A nanobody against a DUF3783 domain-containing protein

The starting design was a 121-residue nanobody, lying across a helix and a neighbouring strand of its target, a DUF3783 domain-containing protein from Eubacteriales. Every structure and binding effect described here came from computation, not measurement.

The target sequence: MRETVLLFNFKDKQKLLNVELVLFPLKVRIKKVDKKDYLQPVGLFAGSKDVEAVDNLYDGDELEKEMMIFCNLPEQKLNLLLSGLRNSKAGPIPYKAVLTSVNQHWNALRCFEELKAEHAAITKKELTEF

The starting binder: EVQLVESGGGLVQAGGFLRLSCELRGSTFDKYIVAWFRQAPGKEREFVAGMSGNTLYAEFVKGRFTISRDNAKSTVYLQMSSLKPEDTAIYFCAREDVRDDTSDFDENTYWGRGTQVTVSS

A model of the two together, with the target as the first chain:
């Protein structure tokens, strides 16, 4: 399977260009997932054979923020990518996930909600440290 | 049609300077990345520097090289200083147009023919 980065809801053209610049030296495939396809299992966009396309198109609201899903990246390359994003002028992208045997079956909406829940838990944890 | 023409390579002593140029001929997209890669004999092509609205440098550059562009001349430059024998390679200019659906490094990158840089000790 191809080393792939899935991009969701990158409407800010400057932010997209900055992210693309970080990804370019890593020689990866970049897939920008169209909102109409948000009901598909996200593994479909990475070429997973363990998921099946669904017939329904999505016509609801866009995600609240950008989301990235890293597919089939070796650990060393993923670390370089994350470091590059932190050091870049792309701005914050808090909702990032690695494609797994479990979450590949989830659609984009569920992936985003799970990341939101995880992000909220991290924030609450920081507050309770006082 | 997009064509990339590099120039400015040559033989230089260690510690020396070179300025590489890459002329981008053809139609211009408003969203693209330009970059320099290099390939030493027997090695894979590796990223050196790139730019869009921002710049990015490989770790080995360590402030010795500067990428820039002159839009009026449709030209991208790599200013190289403090050159080392390890910098000996063919330097390639590259361009990737940022696409709306899928960008694939292997299929959507335009390459120049390369310019040789040789740094003697």
């Amino acid at each position: 399977m191809r080393e792939t980065v899935l991009l969701f809801n990158f409407k800010d053209k400057q932010k997209l260009l900055n992210v693309e610049l970080v990804l370019f030296p890593l020689k990866v495939r970049i897939k920008k997932v169209d909102k109409k396809d948000y009901l598909q299992p996200v593994g479909l966009f990475a070429g997973s054979k363990d998921v099946e396309a669904v017939d329904n198109l999505y016509d609801g609201d866009e995600l609240e923020k950008e989301m990235m899903i890293f597919c089939n990246l070796p650990e060393q390359k993923l670390n370089l990518l994350l470091s590059g994003l932190r050091n870049s002028k792309a701005g914050p992208i808090p909702y990032k996930a690695v494609l797994t045997s479990v979450n590949q079956h989830w659609n984009a909406l569920r992936c985003f909600e799970e990341l939101k829940a995880e992000h909220a838990a991290i924030t609450k944890k920081e507050l309770t440290e006082f | 049609e997009v064509q990339l023409v590099e120039s400015g390579g040559g033989l230089v002593q260690a510690g020396g300077f070179l300025r590489l140029s890459c002329e981008l001929r053809g139609s211009t997209f408003d969203k693209y990345i330009v970059a320099w890669f290099r390939q030493a004999p027997g090695k894979e092509r590796e990223f050196v520097a790139g730019m869009s609205g921002n710049t990015l440098y490989a770790e080995f550059v360590k402030g010795r090289f500067t990428i820039s562009r002159d839009n009026a001349k449709s030209t991208v430059y790599l200013q190289m200083s403090s050159l080392k024998p390890e910098d000996t390679a063919i330097y390639f200019c590259a361009r990737e147009d940022v696409r709306d659906d899928t960008s694939d490094f292997d299929e959507n990158t335009y390459w120049g023919r390369g310019t040789q840089v040789t740094v003697s000790s």

Residues are numbered sequentially along each chain, not by an antibody scheme. The binder gathered I33, A35, F37, E96, F105 and T109 around the target's helical F24. Its CDR2 loop lay near L21 on the same helix, while CDR3 made backbone hydrogen bonds to the target strand at I30 and K32. Replacements were made in the binder, and each candidate was built on and compared with the reference, the best design so far.

We begin with D104→N and F105→Q, both in CDR3. Computationally, this candidate bound far less favorably than the reference. D104 had formed a salt bridge with the target's R2, and F105 had packed against its F24 and K27. Neither amide kept a steady contact, and nearby backbone bonds to the target strand disappeared. A charge and an aromatic ring were removed together, so the blame could not be divided.

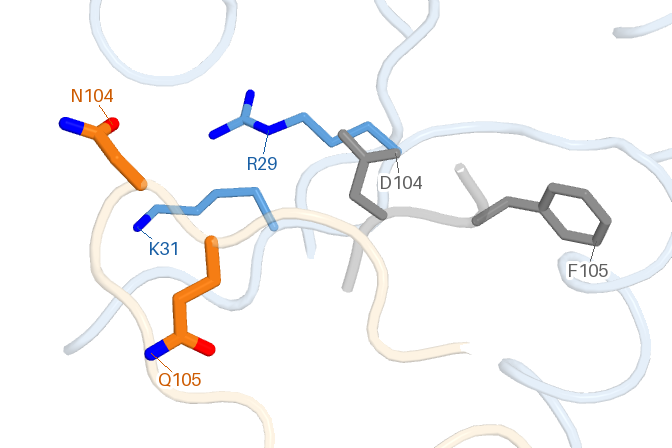
D104→N and F105→Q near target R29 and K31, with the old binder overlaid on the new pose, old side chains gray, new ones orange and target residues blue. Throughout, dashed lines are the polar contacts of just the one model drawn; some don't hold up in repeat predictions, and the text doesn't count them.

Next came F105→L on its own. The prediction suggested much weaker binding. Leucine, although hydrophobic, made no lasting contact in place of the ring, and the binder also lost D101's backbone bond to target K32 and T102's packing on target R29. The ring apparently helped to seat the surrounding loop.

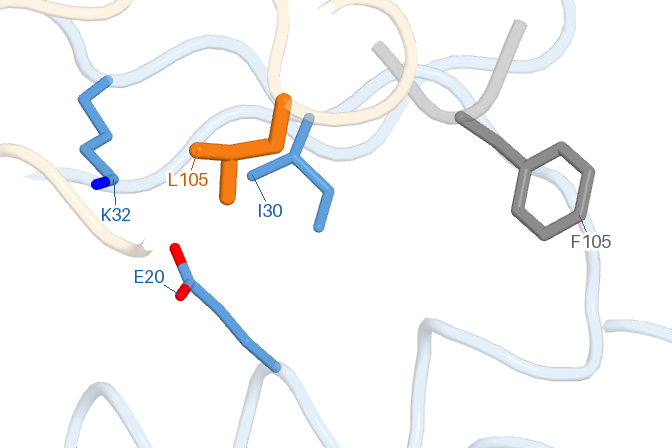
F105→L near target E20, I30 and K32, with the old binder overlaid on the new pose.

The candidate combining L56→I in CDR2 with D104→E was expected to bind far less tightly than the reference. Isoleucine still covered the target's L21 and P25, and the longer glutamate kept the salt bridge to target R2 while adding another to R29. Binder T109 lost its packing on F24, but the contacts did not explain so large a drop.

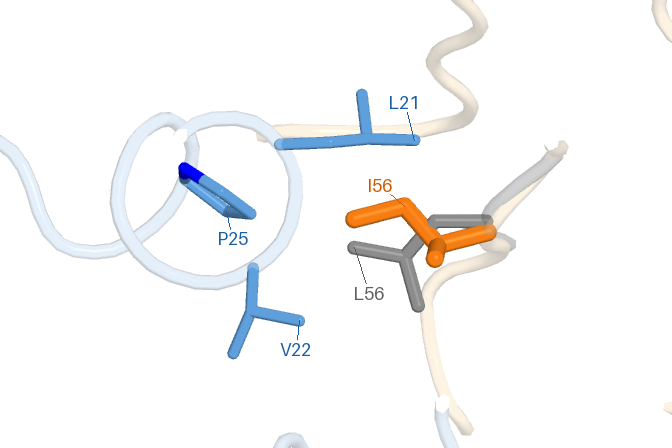
L56→I beside target L21, V22 and P25.

With G50→L and S52→N in CDR2, predicted binding was far weaker. Both original residues had only brushed the target helix near L21, and the candidate had no reliable pose from which to read new contacts. Larger side chains might have crowded this spot, but the pair could not tell us which one mattered.

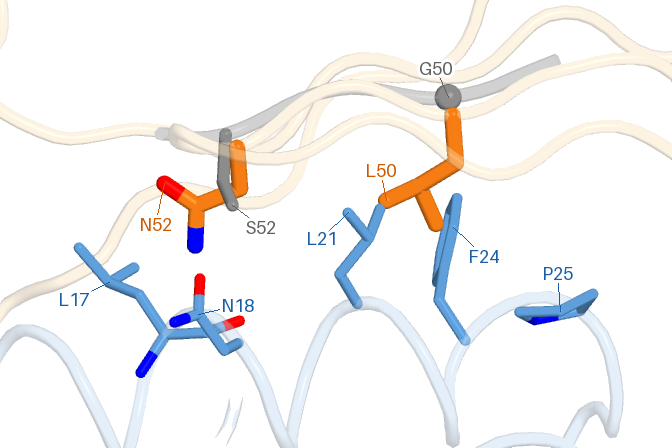
G50→L and S52→N overlaid on the reference pose, near target L17, N18, L21, F24 and P25.

F105→Q, now by itself, was judged likely to be very detrimental to binding. Glutamine gave up the packing on target F24 and K27 and merely grazed I30, while binder D101 and S103 lost hydrogen bonds to target K32. A flexible polar side chain seemed a poor substitute for a flat nonpolar face, even with the binder's D104 left in place.

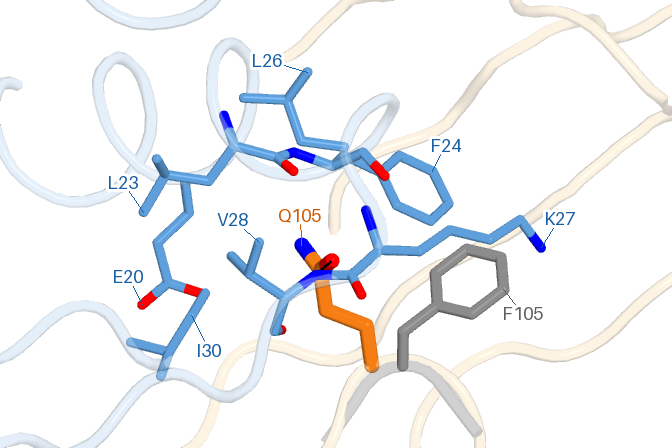
F105→Q among target residues including F24, K27, V28 and I30.

The candidate carrying T102→G in CDR3 bound far worse than the reference in the calculation. Threonine had rested against the target's R29, whereas glycine hardly reached K31. The flanking binder residues, D101 and S103, both lost their backbone bonds to the target strand. Threonine favors an extended backbone and glycine is very flexible, so the replacement probably loosened the segment that paired with the strand.

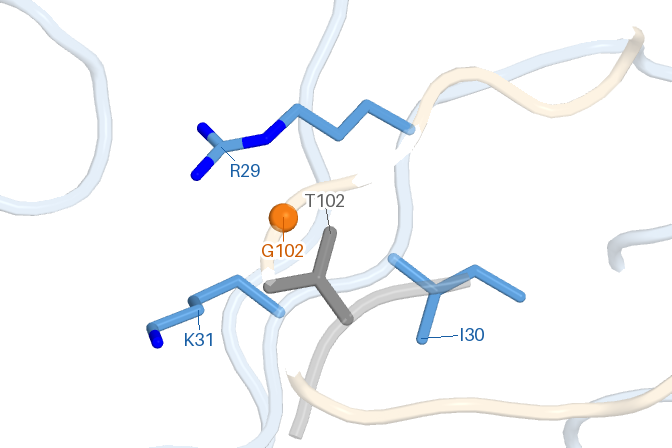
T102→G beside target R29, I30 and K31.

Taken alone, S52→N was predicted to bind more tightly than the reference. Where serine had scarcely reached the helix, asparagine hydrogen-bonded to the backbone of target L17 and packed against L17 and L21. The extra reach of its amide plausibly accounted for the gain. Elsewhere, binder F47 picked up target F24, binder R45 lost its bond to target K27, and binder E96 no longer sat close to the like-charged target E20. This candidate became the reference, and it pointed to G50→L as the likely trouble in the earlier pair.

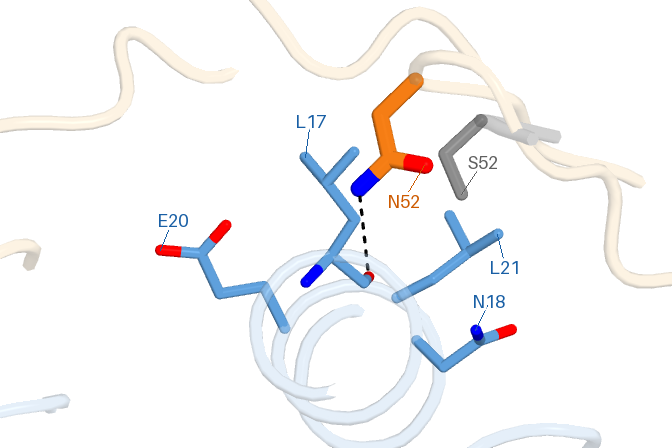
S52→N beside target L17, N18, E20 and L21.

On this new reference, the F105→D candidate was expected to bind much less tightly. No dependable pose emerged. Aspartate might seem a natural partner for the target's K27, but the ring had packed on that lysine and on F24, and a small charged group presumably could not replace that surface.

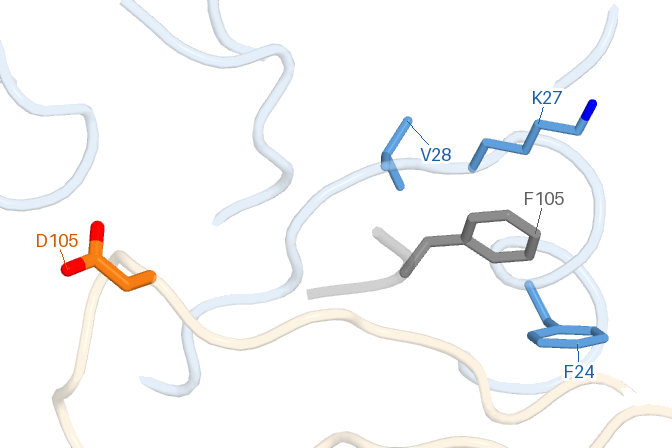
F105→D overlaid on the reference pose, beside target F24, K27 and V28.

Back in CDR2, N54→M with L56→I gave weaker modelled binding. In the reference, N54 had hydrogen-bonded to the target's Q14 and packed on N18. Methionine lost the bond but spread across target N18, L21, S88 and K89, while isoleucine kept leucine's contacts. Broader packing evidently did not rescue the pair, although either the missing bond or isoleucine's branched shape could have been responsible.

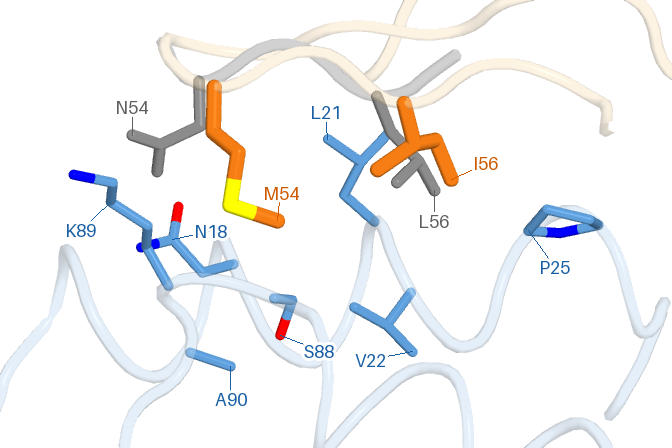
N54→M and L56→I among target residues including N18, L21, P25, S88 and K89.

R99→K together with F105→I, both in CDR3, was likely to be strongly detrimental to binding, by the computed comparison. Lysine kept the backbone hydrogen bond to target K32, and isoleucine still touched F24 and K27. However, binder F47 came away from target F24, and binder L56 shifted from target P25 to V22. Given the earlier results, losing the ring was the natural suspect, but it was not isolated here.

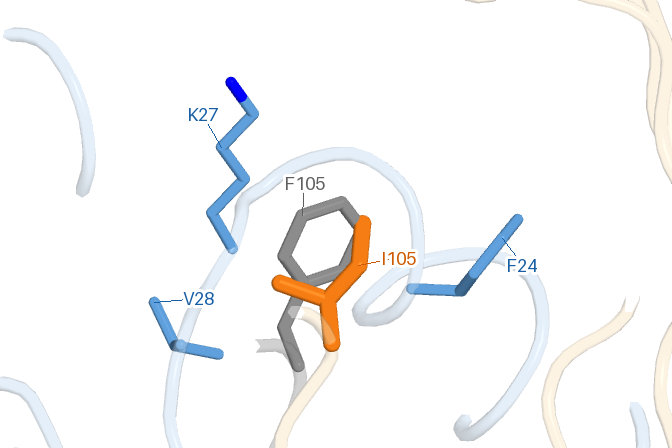
F105→I beside target F24, K27 and V28.

Computationally, the candidate with I33→L in CDR1 and T102→I in CDR3 bound far less favorably than the reference. I33 had packed on the target's E20, L21 and F24, and T102 on its R29. With no trustworthy pose for the candidate, we could only note that two modest changes of shape had touched both the helix and the strand contacts at once.

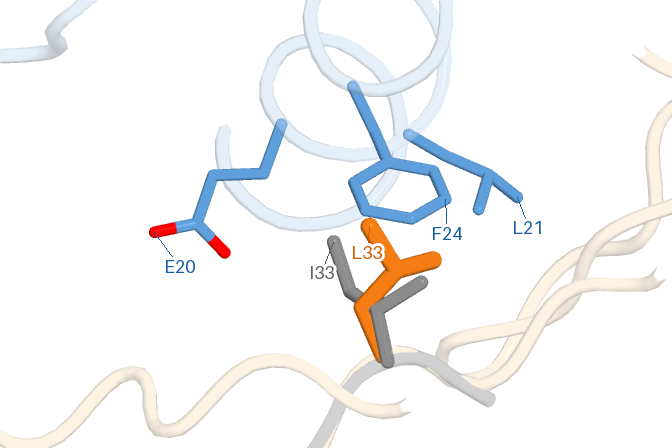
I33→L overlaid on the reference pose, beside target E20, L21 and F24.

Taken alone, R99→D was predicted to bind about as tightly as the reference, and it was not carried forward. The hydrogen bond to target K32 survived the charge reversal. Because it was a backbone bond, the side chain probably mattered little, which also strengthened the suspicion against F105→I in the earlier pair.

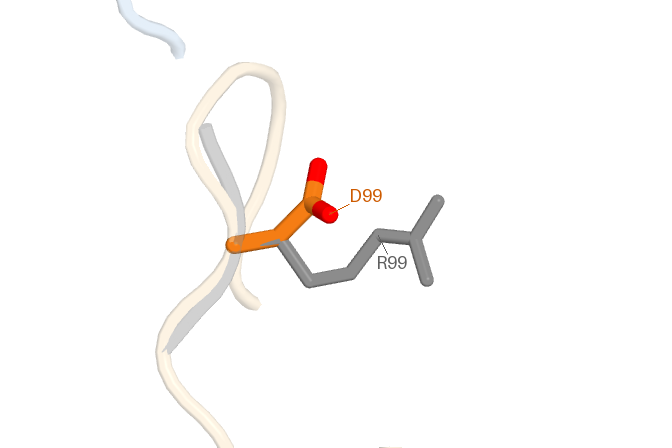
R99→D, with no target residue close enough to be drawn.

The T109→F candidate, also altered in CDR3, was expected to bind far more weakly. In the reference, threonine only skimmed the target's F24. A second ring might have stacked there, but no convincing pose was found. One possible reading is that the space around F24 was already too full for more bulk.

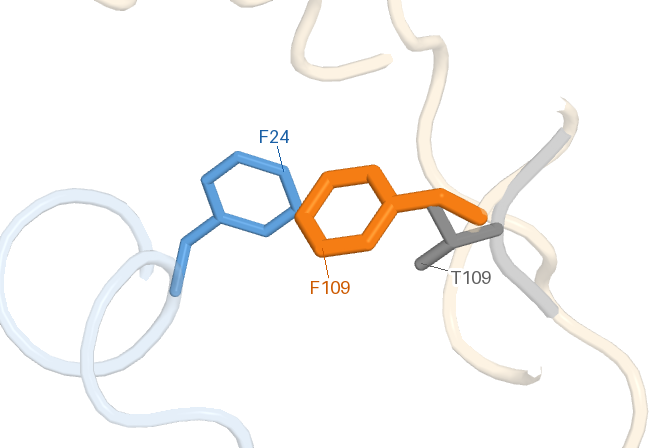
T109→F overlaid on the reference pose, near target F24.

For N52→L with N54→G, the predicted binding was much weaker than the reference's. Leucine retained packing on target L17 but lost L21, and its side chain could not make the hydrogen bond to L17's backbone. Glycine gave up the bond to target Q14 and just grazed L21. Binder I33 also lost its hold on target E20 and L21. Removing both amides appeared to loosen the grip on the helix.

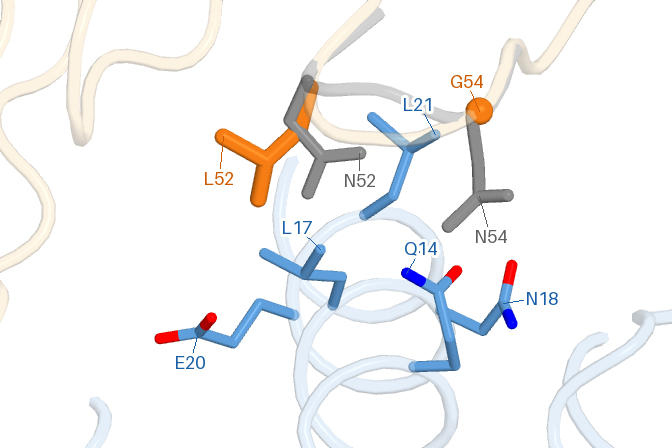
N52→L and N54→G near target Q14, L17, N18, E20 and L21.

E96→Y with S103→T, both in CDR3, was predicted to benefit binding. Tyrosine packed on the target's F24, as glutamate had, and threonine preserved the backbone bond to target I30. Binder V98 gained packing on target E20, while binder L56 lost P25. An uncharged ring may suit F24 better than a carboxylate, and threonine may steady the extended backbone, but neither replacement was tested alone. Both were carried into the new reference.

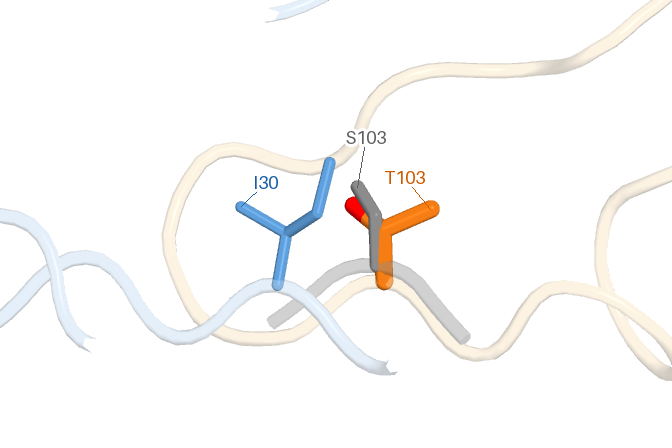
S103→T beside target I30.

The candidate with N52→V and F105→I bound far less favorably in the calculation. Valine kept the packing on target L17 and L21 without the hydrogen bond, and binder N54 switched its bond from target Q14 to N18. Isoleucine touched target F24, K27 and now I30, yet binder F47 again lost F24. Either replacement could have done the damage, and simply keeping hydrophobic contact at both positions seemed insufficient.

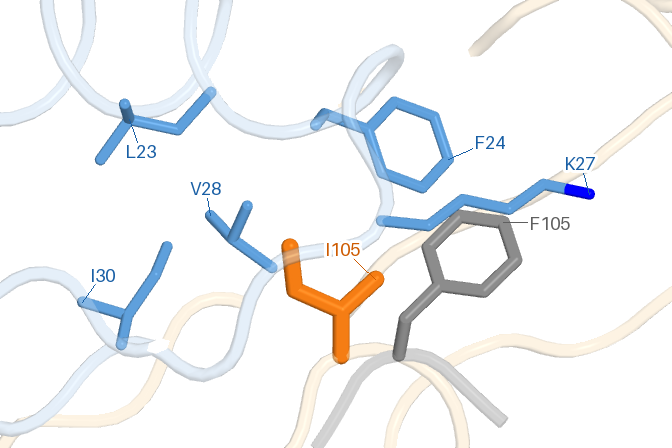
F105→I among target L23, F24, K27, V28 and I30.

Taken alone, T55→F in CDR2 was predicted to bind about as well as the reference, and it was not kept. Both side chains made only glancing contact with the target's L21, so the added ring apparently found nothing useful to cover.

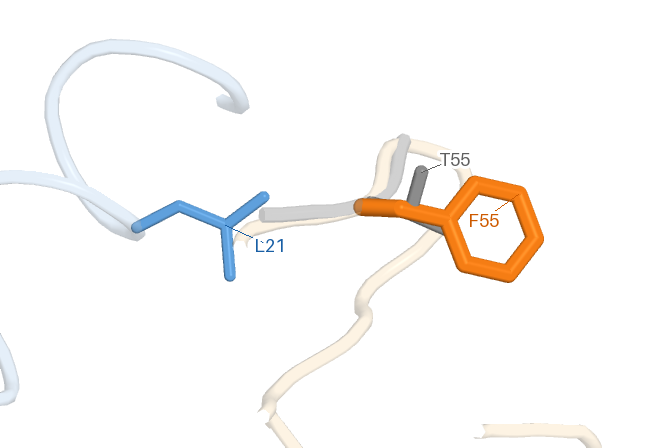
T55→F near target L21.

The best design overall therefore carried S52→N, E96→Y and S103→T. It was predicted to bind far better than the start, with a confidently modelled interface.

Its sequence: EVQLVESGGGLVQAGGFLRLSCELRGSTFDKYIVAWFRQAPGKEREFVAGMNGNTLYAEFVKGRFTISRDNAKSTVYLQMSSLKPEDTAIYFCARYDVRDDTTDFDENTYWGRGTQVTVSS

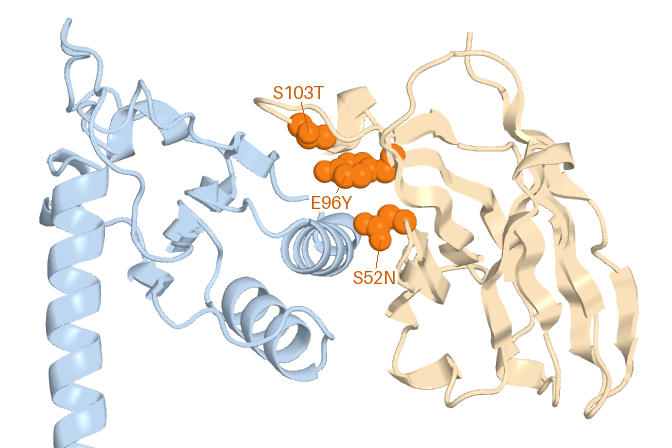
The whole final complex, with the target pale blue, the binder pale orange and the side chains that differ from the start as orange spheres.

What did this target want? The predictions favored a snug, largely aromatic surround for its F24, built from binder I33, A35, F37, F47, Y96 and F105. Phenylalanine at 105 was preferred in every comparison. Near the target's Q14, L17 and N18, they favored asparagines at binder positions 52 and 54, able both to pack and to hydrogen-bond, with L56 covering target L21.

Along the target strand, they favored a CDR3 backbone paired with I30 and K32, with threonines at 102 and 103, and aspartates at 101 and 104 meeting target K31 and R2. Support for the particular side chains at 54, 56, 96, 103 and 104 came only from paired replacements. Binder positions 55 and 99 each tolerated a drastic change. The predictions argued against losing the ring at 105, placing glycine at 102, and adding bulk at 109 or, probably, at 50.